Engineer: The target is AdhR, a bacterial transcriptional regulator of the aldehyde stress response, and the binder is an antibody Fv.

Target sequence: MNIAQVAKQFGLTAATLRYYERVGLIPPVKRKESGIRDYDEEDIKWIEFIKCMRNAGLSIEALIEYTTLFTEGDRTVEARKNILADERQRLIEKRKEIDDTIKRLDTKIDDYDGKLRENEAKLKSRPKTESLHG

Starting design: VH: QVQLVQSGAEVKKPGASVKVSCKGSGYSIKYSIIHWVRQAPGQRLEWIGEIVPDTGDTKYNQKFKGRVTLTVDISASTAYMELSSLRSEDTAVYYCARRDVFPTPTLFMIWGQGTLVTVSS VL: DVVMTQSPLSLPVTPGEPASISCRSSQSAEDIEGEQQLNWYLQKPGQSPQLLIYGASNRASGVPDRFSGSGSGTDFTLKISRVEAEDVGVYYCMQSNPLQSTFGQGTKVEIK

Predicted starting complex, target first:
């Protein structure tokens, strides 16, 4: 596949794909004799992997290091596993921050509901059953 | 916070050399492409060159061939541009910029504040 | 050598109205893979440049959708659908090839 076809398939630009290769996010792509990139099945799997990991929130720095270590072969398997484990831990910490934010929003929403009910009670605040024997 | 902070203004005589530094903060410049651009007073922007820090690959504007050298110290997260055999025409503000894809699949750039280099006799 | 020519060089605008800037190159910006190596930059007063458009038509991250680029080969256009006060500054096109990157003269956009 050529770069335009791959860019279209993944919803990326050719500039992004060239950048990925140039900075080491994906391994070097084979070229035809003309110099045009010729993406094979393994290249497509790499791009799919990177897109998936980026969507999951993994850092570009960690993924570049992972790709570099992968091209060095089987001796780096433990180092590569450690990169993914470190990124997993970073995401767990981010999830906690998000959870804390959601808790703050829950409190704010409850305050709004309380204020709404309080305002409604004021509109009905003639002596009535709901407030006299409470 | 991601920033590029450049070294301060310099005054040089013709024939001298200048080395402008560009220090990245936030995250490492190792995984970027670093561009250098200049702008003489009242003139258009002019591209000088670029470097890929991790591989050391460079491209230079032919206008500056033989006079410009781009380097990076990855451990210091600092890029350098050295311009030799200075002429009065080299008086300009020199910018560094880093090209990244983070946090989206589209490209973006971050620019340094610029370094004024004045060449006068 | 590549020569990049922008038109107009000065563009006074009224906020809310559209603006259009032309960029012409002496050599095709199309590379061997059919990609247009043409970028647009904005330099606001007293600031460093910023990337707006790359590959002739792709907006950089964080660039509002009122900015659009088009064109191919030797002729390119940047459009601003509705100019805002923050859009003032000098707009540059730039063409890249394997040997060099070359900026146009710049187009100064001002509120009148």
């Amino acid at each position: 596949m050529n770069i335009a076809q791959v860019a279209k398939q993944f919803g990326l630009t050719a500039a992004t794909l060239r950048y990925y290769e140039r900075v080491g996010l994906i391994p070097p792509v084979k070229r035809k004799e003309s110099g045009i990139r010729d993406y094979d099945e393994e290249d497509i799997k790499w791009i799919e992997f990177i897109k998936c990991m980026r969507n999951a929130g993994l850092s570009i720095e960690a993924l570049i290091e992972y790709t570099t270590l992968f091209t060095e072969g089987d001796r780096t398997v433990e180092a590569r596993k450690n990169i993914l484990a470190d990124e997993r831990q970073r995401l767990i910490e981010k999830r906690k921050e998000i959870d804390d934010t959601i808790k703050r929003l829950d409190t704010k929403i409850d305050d709004y509901d309380g204020k709404l009910r309080e305002n409604e009670a004021k509109l009905k605040s003639r002596p009535k059953t709901e407030s006299l024997h409470g | 916070q991601v920033q590029l902070v450049q070294s301060g203004a310099e005054v040089k005589k013709p024939g001298a050399s200048v080395k402008v530094s560009c220090k990245g903060s936030g995250y490492s410049i190792k995984y970027s492409i670093i561009h250098w651009v200049r702008q003489a007073p009242g003139q258009r922007l002019e591209w000088i060159g670029e470097i890929v820090p991790d591989t050391g690959d460079t491209k230079y504007n032919q206008k500056f061939k033989g006079r410009v050298t781009l380097t990076v110290d990855i451990s210091a997260s600092t890029a350098y541009m050295e311009l030799s055999s200075l002429r009065s025409e080299d008086t300009a503000v020199y910018y560094c910029a880093r090209r990244d894809v983070f946090p989206t699949p589209t490209l973006f750039m971050i620019w340094g504040q610029g370094t004024l280099v004045t060449v006068s006799s | 050598d590549v020569v990049m020519t922008q038109s107009p060089l000065s563009l006074p605008v009224t906020p809310g109205e559209p603006a259009s800037i032309s960029c012409r190159s002496s050599q095709s910006a199309e590379d061997i893979e059919g990609e247009q190596q043409l970028n647009w930059y904005l330099q606001k007063p007293g600031q460093s440049p910023q990337l707006l458009i790359y590959g002739a038509s792709n907006r950089a991250s964080g660039v509002p959708d009122r900015f659009s680029g088009s064109g191919s080969g030797t002729d390119f256009t940047l459009k601003i659908s509705r100019v805002e006060a923050e859009d003032v500054g000098v707009y540059y096109c730039m063409q890249s090839n394997p040997l060099q990157s070359t900026f146009g003269q710049g187009t100064k956009v001002e509120i009148k």

Where does the antibody sit?

Analyst: On a largely helical surface that combines the arginines R18, R22 and R37 with a more hydrophobic patch around A15, Y19 and V23. Target residues have no prefix, while H: and L: mark the antibody's heavy and light chains, each numbered sequentially. All structures and binding effects here are computed, and would take experiments to confirm.

Engineer: I need something at least as good as the start, our working design. Does L:E33D clear that bar?

Analyst: No, it is predicted to fall far short. In CDR-L1, L:E33 forms salt bridges with R18 and R37, hydrogen-bonds to the R37 backbone and rests against I3 and I36. Aspartate keeps the charge but is one carbon shorter, so reach may be the problem, though the variant cannot be placed reliably.

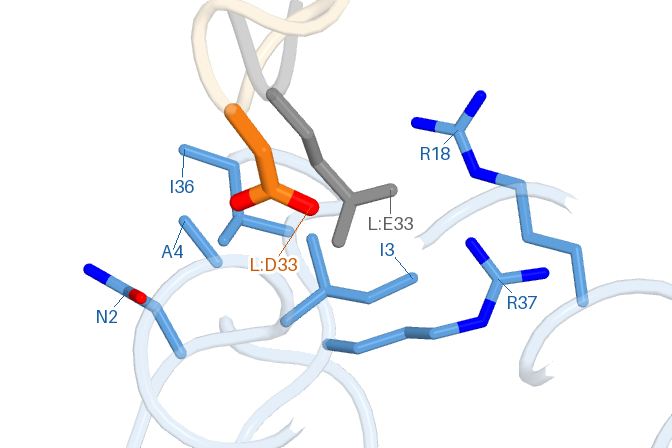
L:E33D overlaid on the working design's pose near R18 and R37, with the old side chain gray, the new one orange and target residues blue. Here and below, any dashes link polar atoms that lie close in one sampled model; the text follows the consensus of the predictions, so the two can differ.

Engineer: Is binding worse or better with L:E33W?

Analyst: Much worse, by prediction. Tryptophan's contacts are uncertain, but a bulky neutral ring cannot replace glutamate's salt bridges to the arginines.

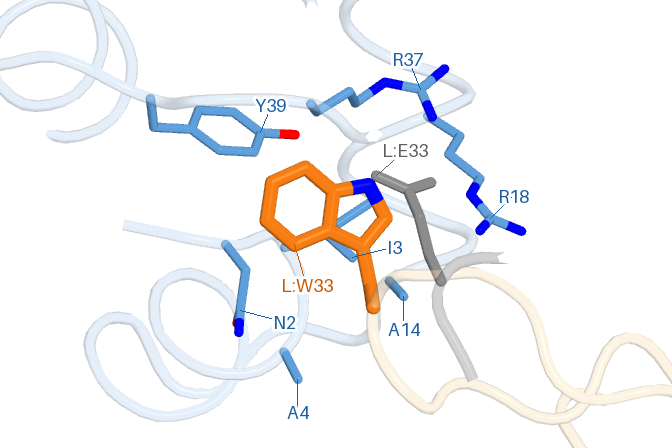
L:E33W superimposed on the working design's pose, with I3, R18, R37 and Y39.

Engineer: Briefly, what does H:D100Y do to binding?

Analyst: It severely impairs predicted binding. H:D100, in CDR-H3, only grazes Y19, and the tyrosine variant has no dependable placement, so the contacts do not explain the loss. Perhaps aspartate supports the loop's shape.

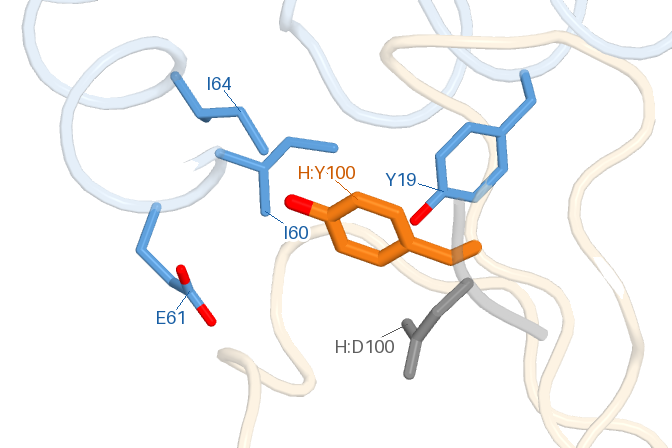
H:D100Y overlaid on the working design's pose, with Y19, I60, E61 and I64.

Engineer: Does L:N58R cost us anything?

Analyst: Yes, computed binding drops. L:N58, in CDR-L2, lies against T13. Where arginine would settle is unclear, but its length or charge may suit that spot poorly.

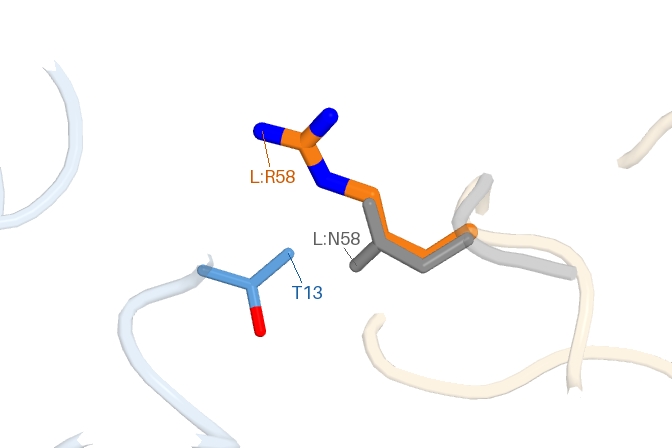
L:N58R beside target T13.

Engineer: L:E33F: keep or toss?

Analyst: Toss; modelled binding worsens sharply. No trustworthy arrangement emerges, but phenylalanine, like tryptophan, offers a ring where R18 and R37 had an acidic partner.

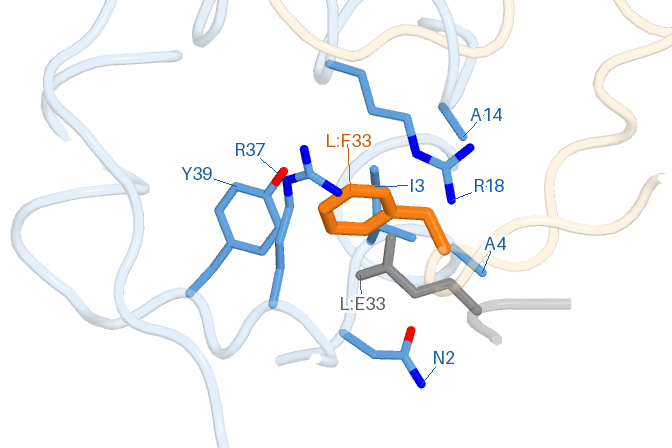
L:E33F set onto the working design's pose, with I3, R18, R37 and Y39.

Engineer: Imagine the working design with only H:V52I changed. How would its affinity compare?

Analyst: It is expected to be lower. H:V52, in CDR-H2, sits against R22. Isoleucine adds just one carbon, which could mean space is tight, but the variant's geometry is too uncertain to tell.

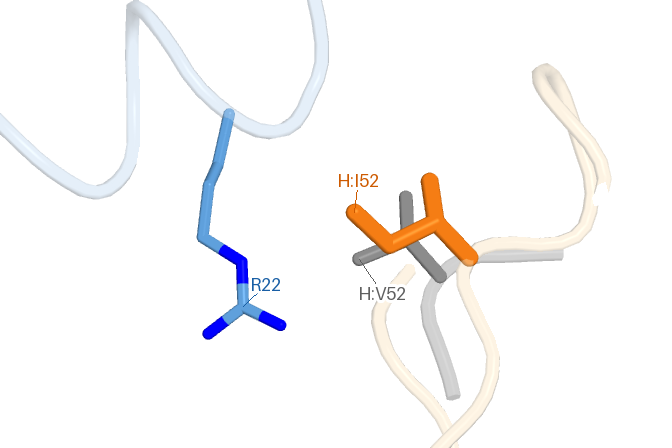
H:V52I beside target R22.

Engineer: Does L:E33L at least match the working design?

Analyst: No, it falls short in the prediction, though by less than the earlier replacements there. Its placement is unresolved. Leucine might retain some of glutamate's packing against I3 and I36, but it cannot form the salt bridges.

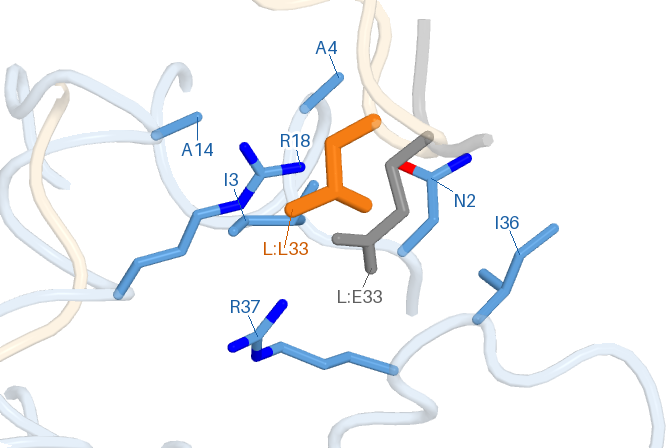
L:E33L overlaid on the working design's pose, with I3, R18, I36 and R37.

Engineer: Is binding better or worse with L:D31R?

Analyst: Far worse, as modelled. L:D31 gives CDR-L1 another salt bridge to R18. The new contacts cannot be assigned, but reversing the charge probably turns attraction into repulsion. The start remains the working design.

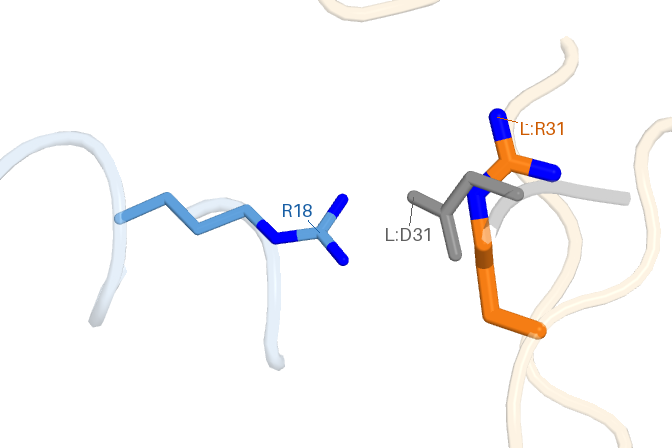
L:D31R superimposed on the working design's pose beside R18.

Engineer: In brief, H:D54R and binding?

Analyst: It greatly improves predicted binding, and this variant becomes the working design. The CDR-H2 aspartate has no consistent target contact, whereas arginine reaches V23, lying against it and hydrogen-bonding to its backbone. Elsewhere, H:K30 gains a salt bridge with E65, and H:Y31 gains packing and a hydrogen bond with that same glutamate. A long hydrogen-bond donor may therefore both add an anchor and help seat neighbouring CDR-H1.

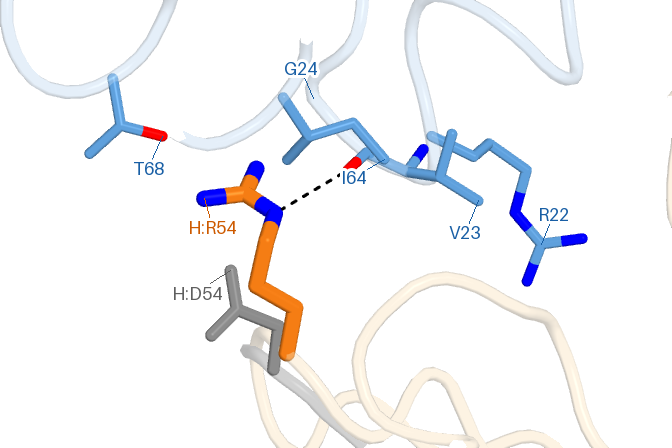
H:D54R with target R22, V23, G24, I64 and T68.

Engineer: Do we give up any binding with H:R99L?

Analyst: No, computed binding gains, so the replacement is carried forward with H:D54R. At this CDR-H3 position, both residues press against Y19 and make a backbone hydrogen bond to it, so the contacts alone do not explain the gain. Leucine may suit the aromatic ring while removing a positive charge near an arginine-rich surface.

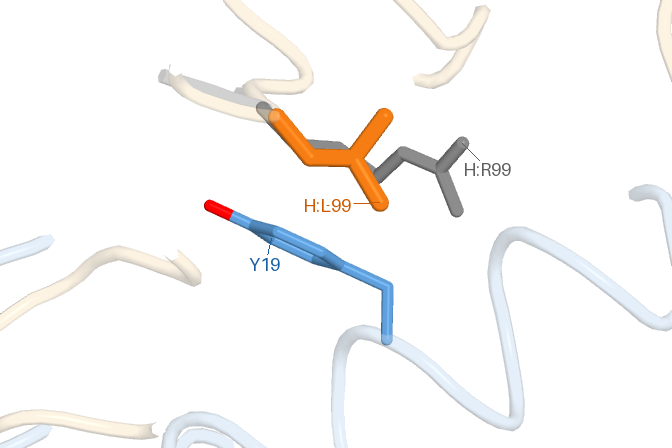
H:R99L beside target Y19.

Engineer: Keep or toss L:E33D on this updated working design?

Analyst: Toss; predicted binding worsens. Aspartate still touches I3 and keeps the salt bridge and backbone hydrogen bond to R37, but loses the R18 bridge and the I36 contact. L:E35 also comes away from R18, and a new backbone hydrogen bond from H:V101 to target R54 does not make up the difference. Glutamate's extra length appears to let it engage R18 and R37 together.

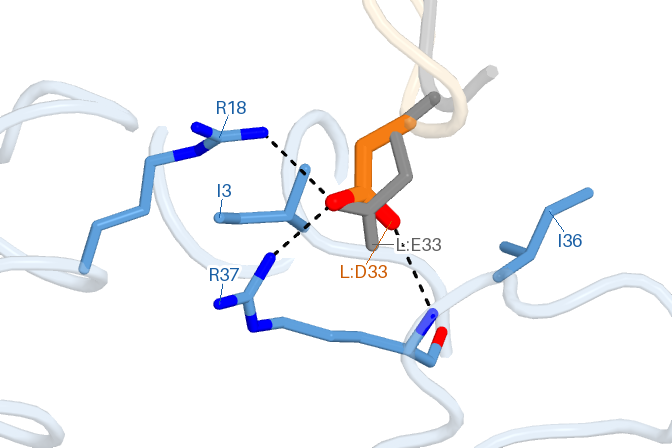
L:E33D among target I3, R18, I36 and R37.

Engineer: Suppose the only difference is H:P103Q. How does affinity compare?

Analyst: Expected affinity is roughly unchanged, and proline stays. In the current working design this CDR-H3 residue only brushes target R54, and glutamine does the same, so there seems little to gain or lose.

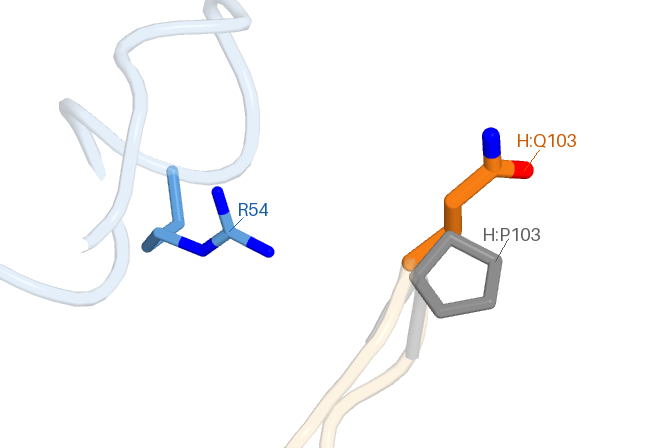
H:P103Q near target R54.

Engineer: Is the L:N58H variant at least as good as the working design?

Analyst: Yes, it is predicted to be about level, though it is not carried forward. Histidine rests on T13 as asparagine does. A compact polar residue may fit more easily than arginine, although that replacement belongs to an earlier working design.

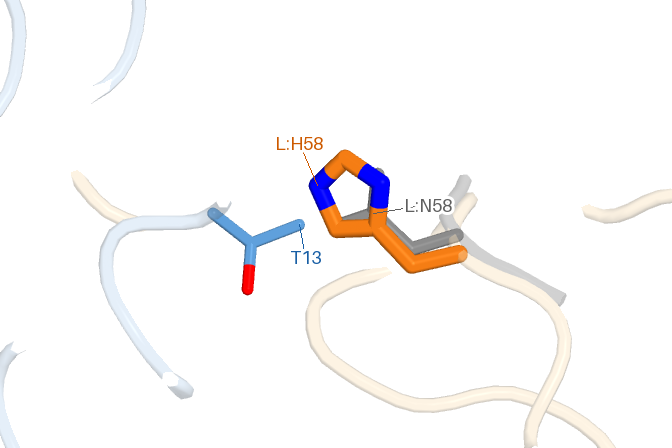
L:N58H beside target T13.

Engineer: Worse or better with H:P103E?

Analyst: Neither; modelled binding is about the same, so proline remains. Glutamate also just skims target R54, with no salt bridge despite the opposite charges. H:F102 gains a backbone hydrogen bond to target R54 while H:L99 loses its own to Y19, and these shifts may offset each other.

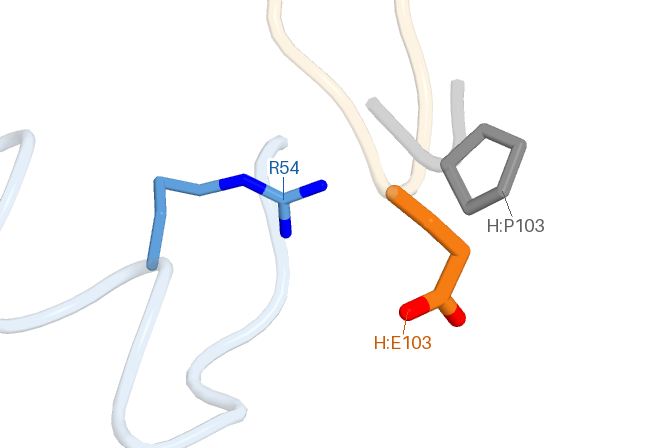
H:P103E near target R54.

Engineer: Briefly, how does H:F102G affect binding?

Analyst: It improves predicted binding and joins the working design. Phenylalanine in CDR-H3 leans on I60, whereas glycine makes only marginal contact with target R54. H:V101 now meets I60 instead, while L:Y54 loses its contact with T13. Removing the ring, or adding backbone flexibility, may let the loop settle more comfortably.

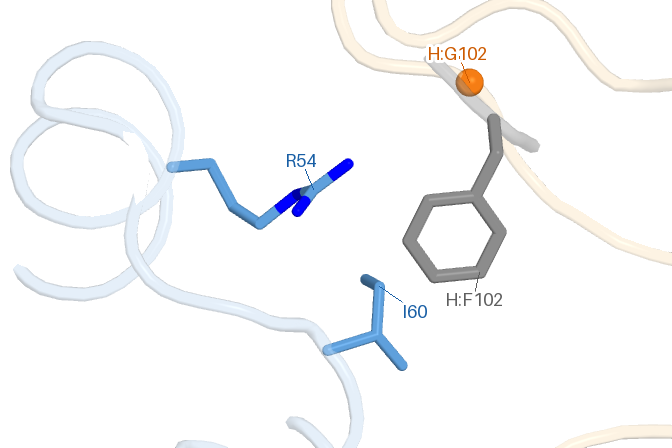
H:F102G with target R54 and I60.

Engineer: Which design ranks highest overall?

Analyst: H:D54R+H:R99L+H:F102G, which has a confidently modelled interface and is predicted to bind far better than the start.

Its sequence: VH: QVQLVQSGAEVKKPGASVKVSCKGSGYSIKYSIIHWVRQAPGQRLEWIGEIVPRTGDTKYNQKFKGRVTLTVDISASTAYMELSSLRSEDTAVYYCARLDVGPTPTLFMIWGQGTLVTVSS VL: DVVMTQSPLSLPVTPGEPASISCRSSQSAEDIEGEQQLNWYLQKPGQSPQLLIYGASNRASGVPDRFSGSGSGTDFTLKISRVEAEDVGVYYCMQSNPLQSTFGQGTKVEIK

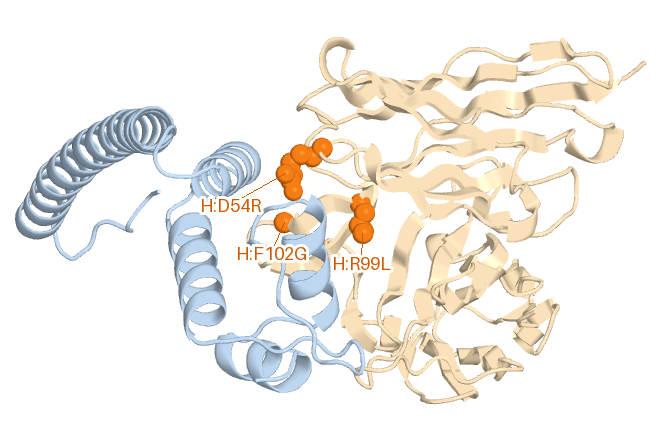
The whole final complex, with the target pale blue, the binder pale orange and the replacements H:D54R+H:R99L+H:F102G as orange spheres.

Engineer: What does this target want from a binder?

Analyst: The predictions favor acids facing its arginines: L:D31 at R18, H:E50 at R22, and the full length of glutamate at L:E33 to span R18 and R37. Around Y19 they favor aliphatic side chains, supplied by H:I33, H:L99, H:V101 and H:L107. They also favor a long donor, H:R54, reaching the V23 backbone, with H:K30 and H:Y31 engaging E65, and glycine over phenylalanine at H:G102.

H:P103 tolerates glutamine or glutamate, and L:N58 tolerates histidine, without predicted benefit. The predictions argue against shortening L:E33 or making it hydrophobic, putting arginine at L:D31 or L:N58, enlarging H:V52 to isoleucine, and replacing H:D100 with tyrosine, however slight its direct contact looks.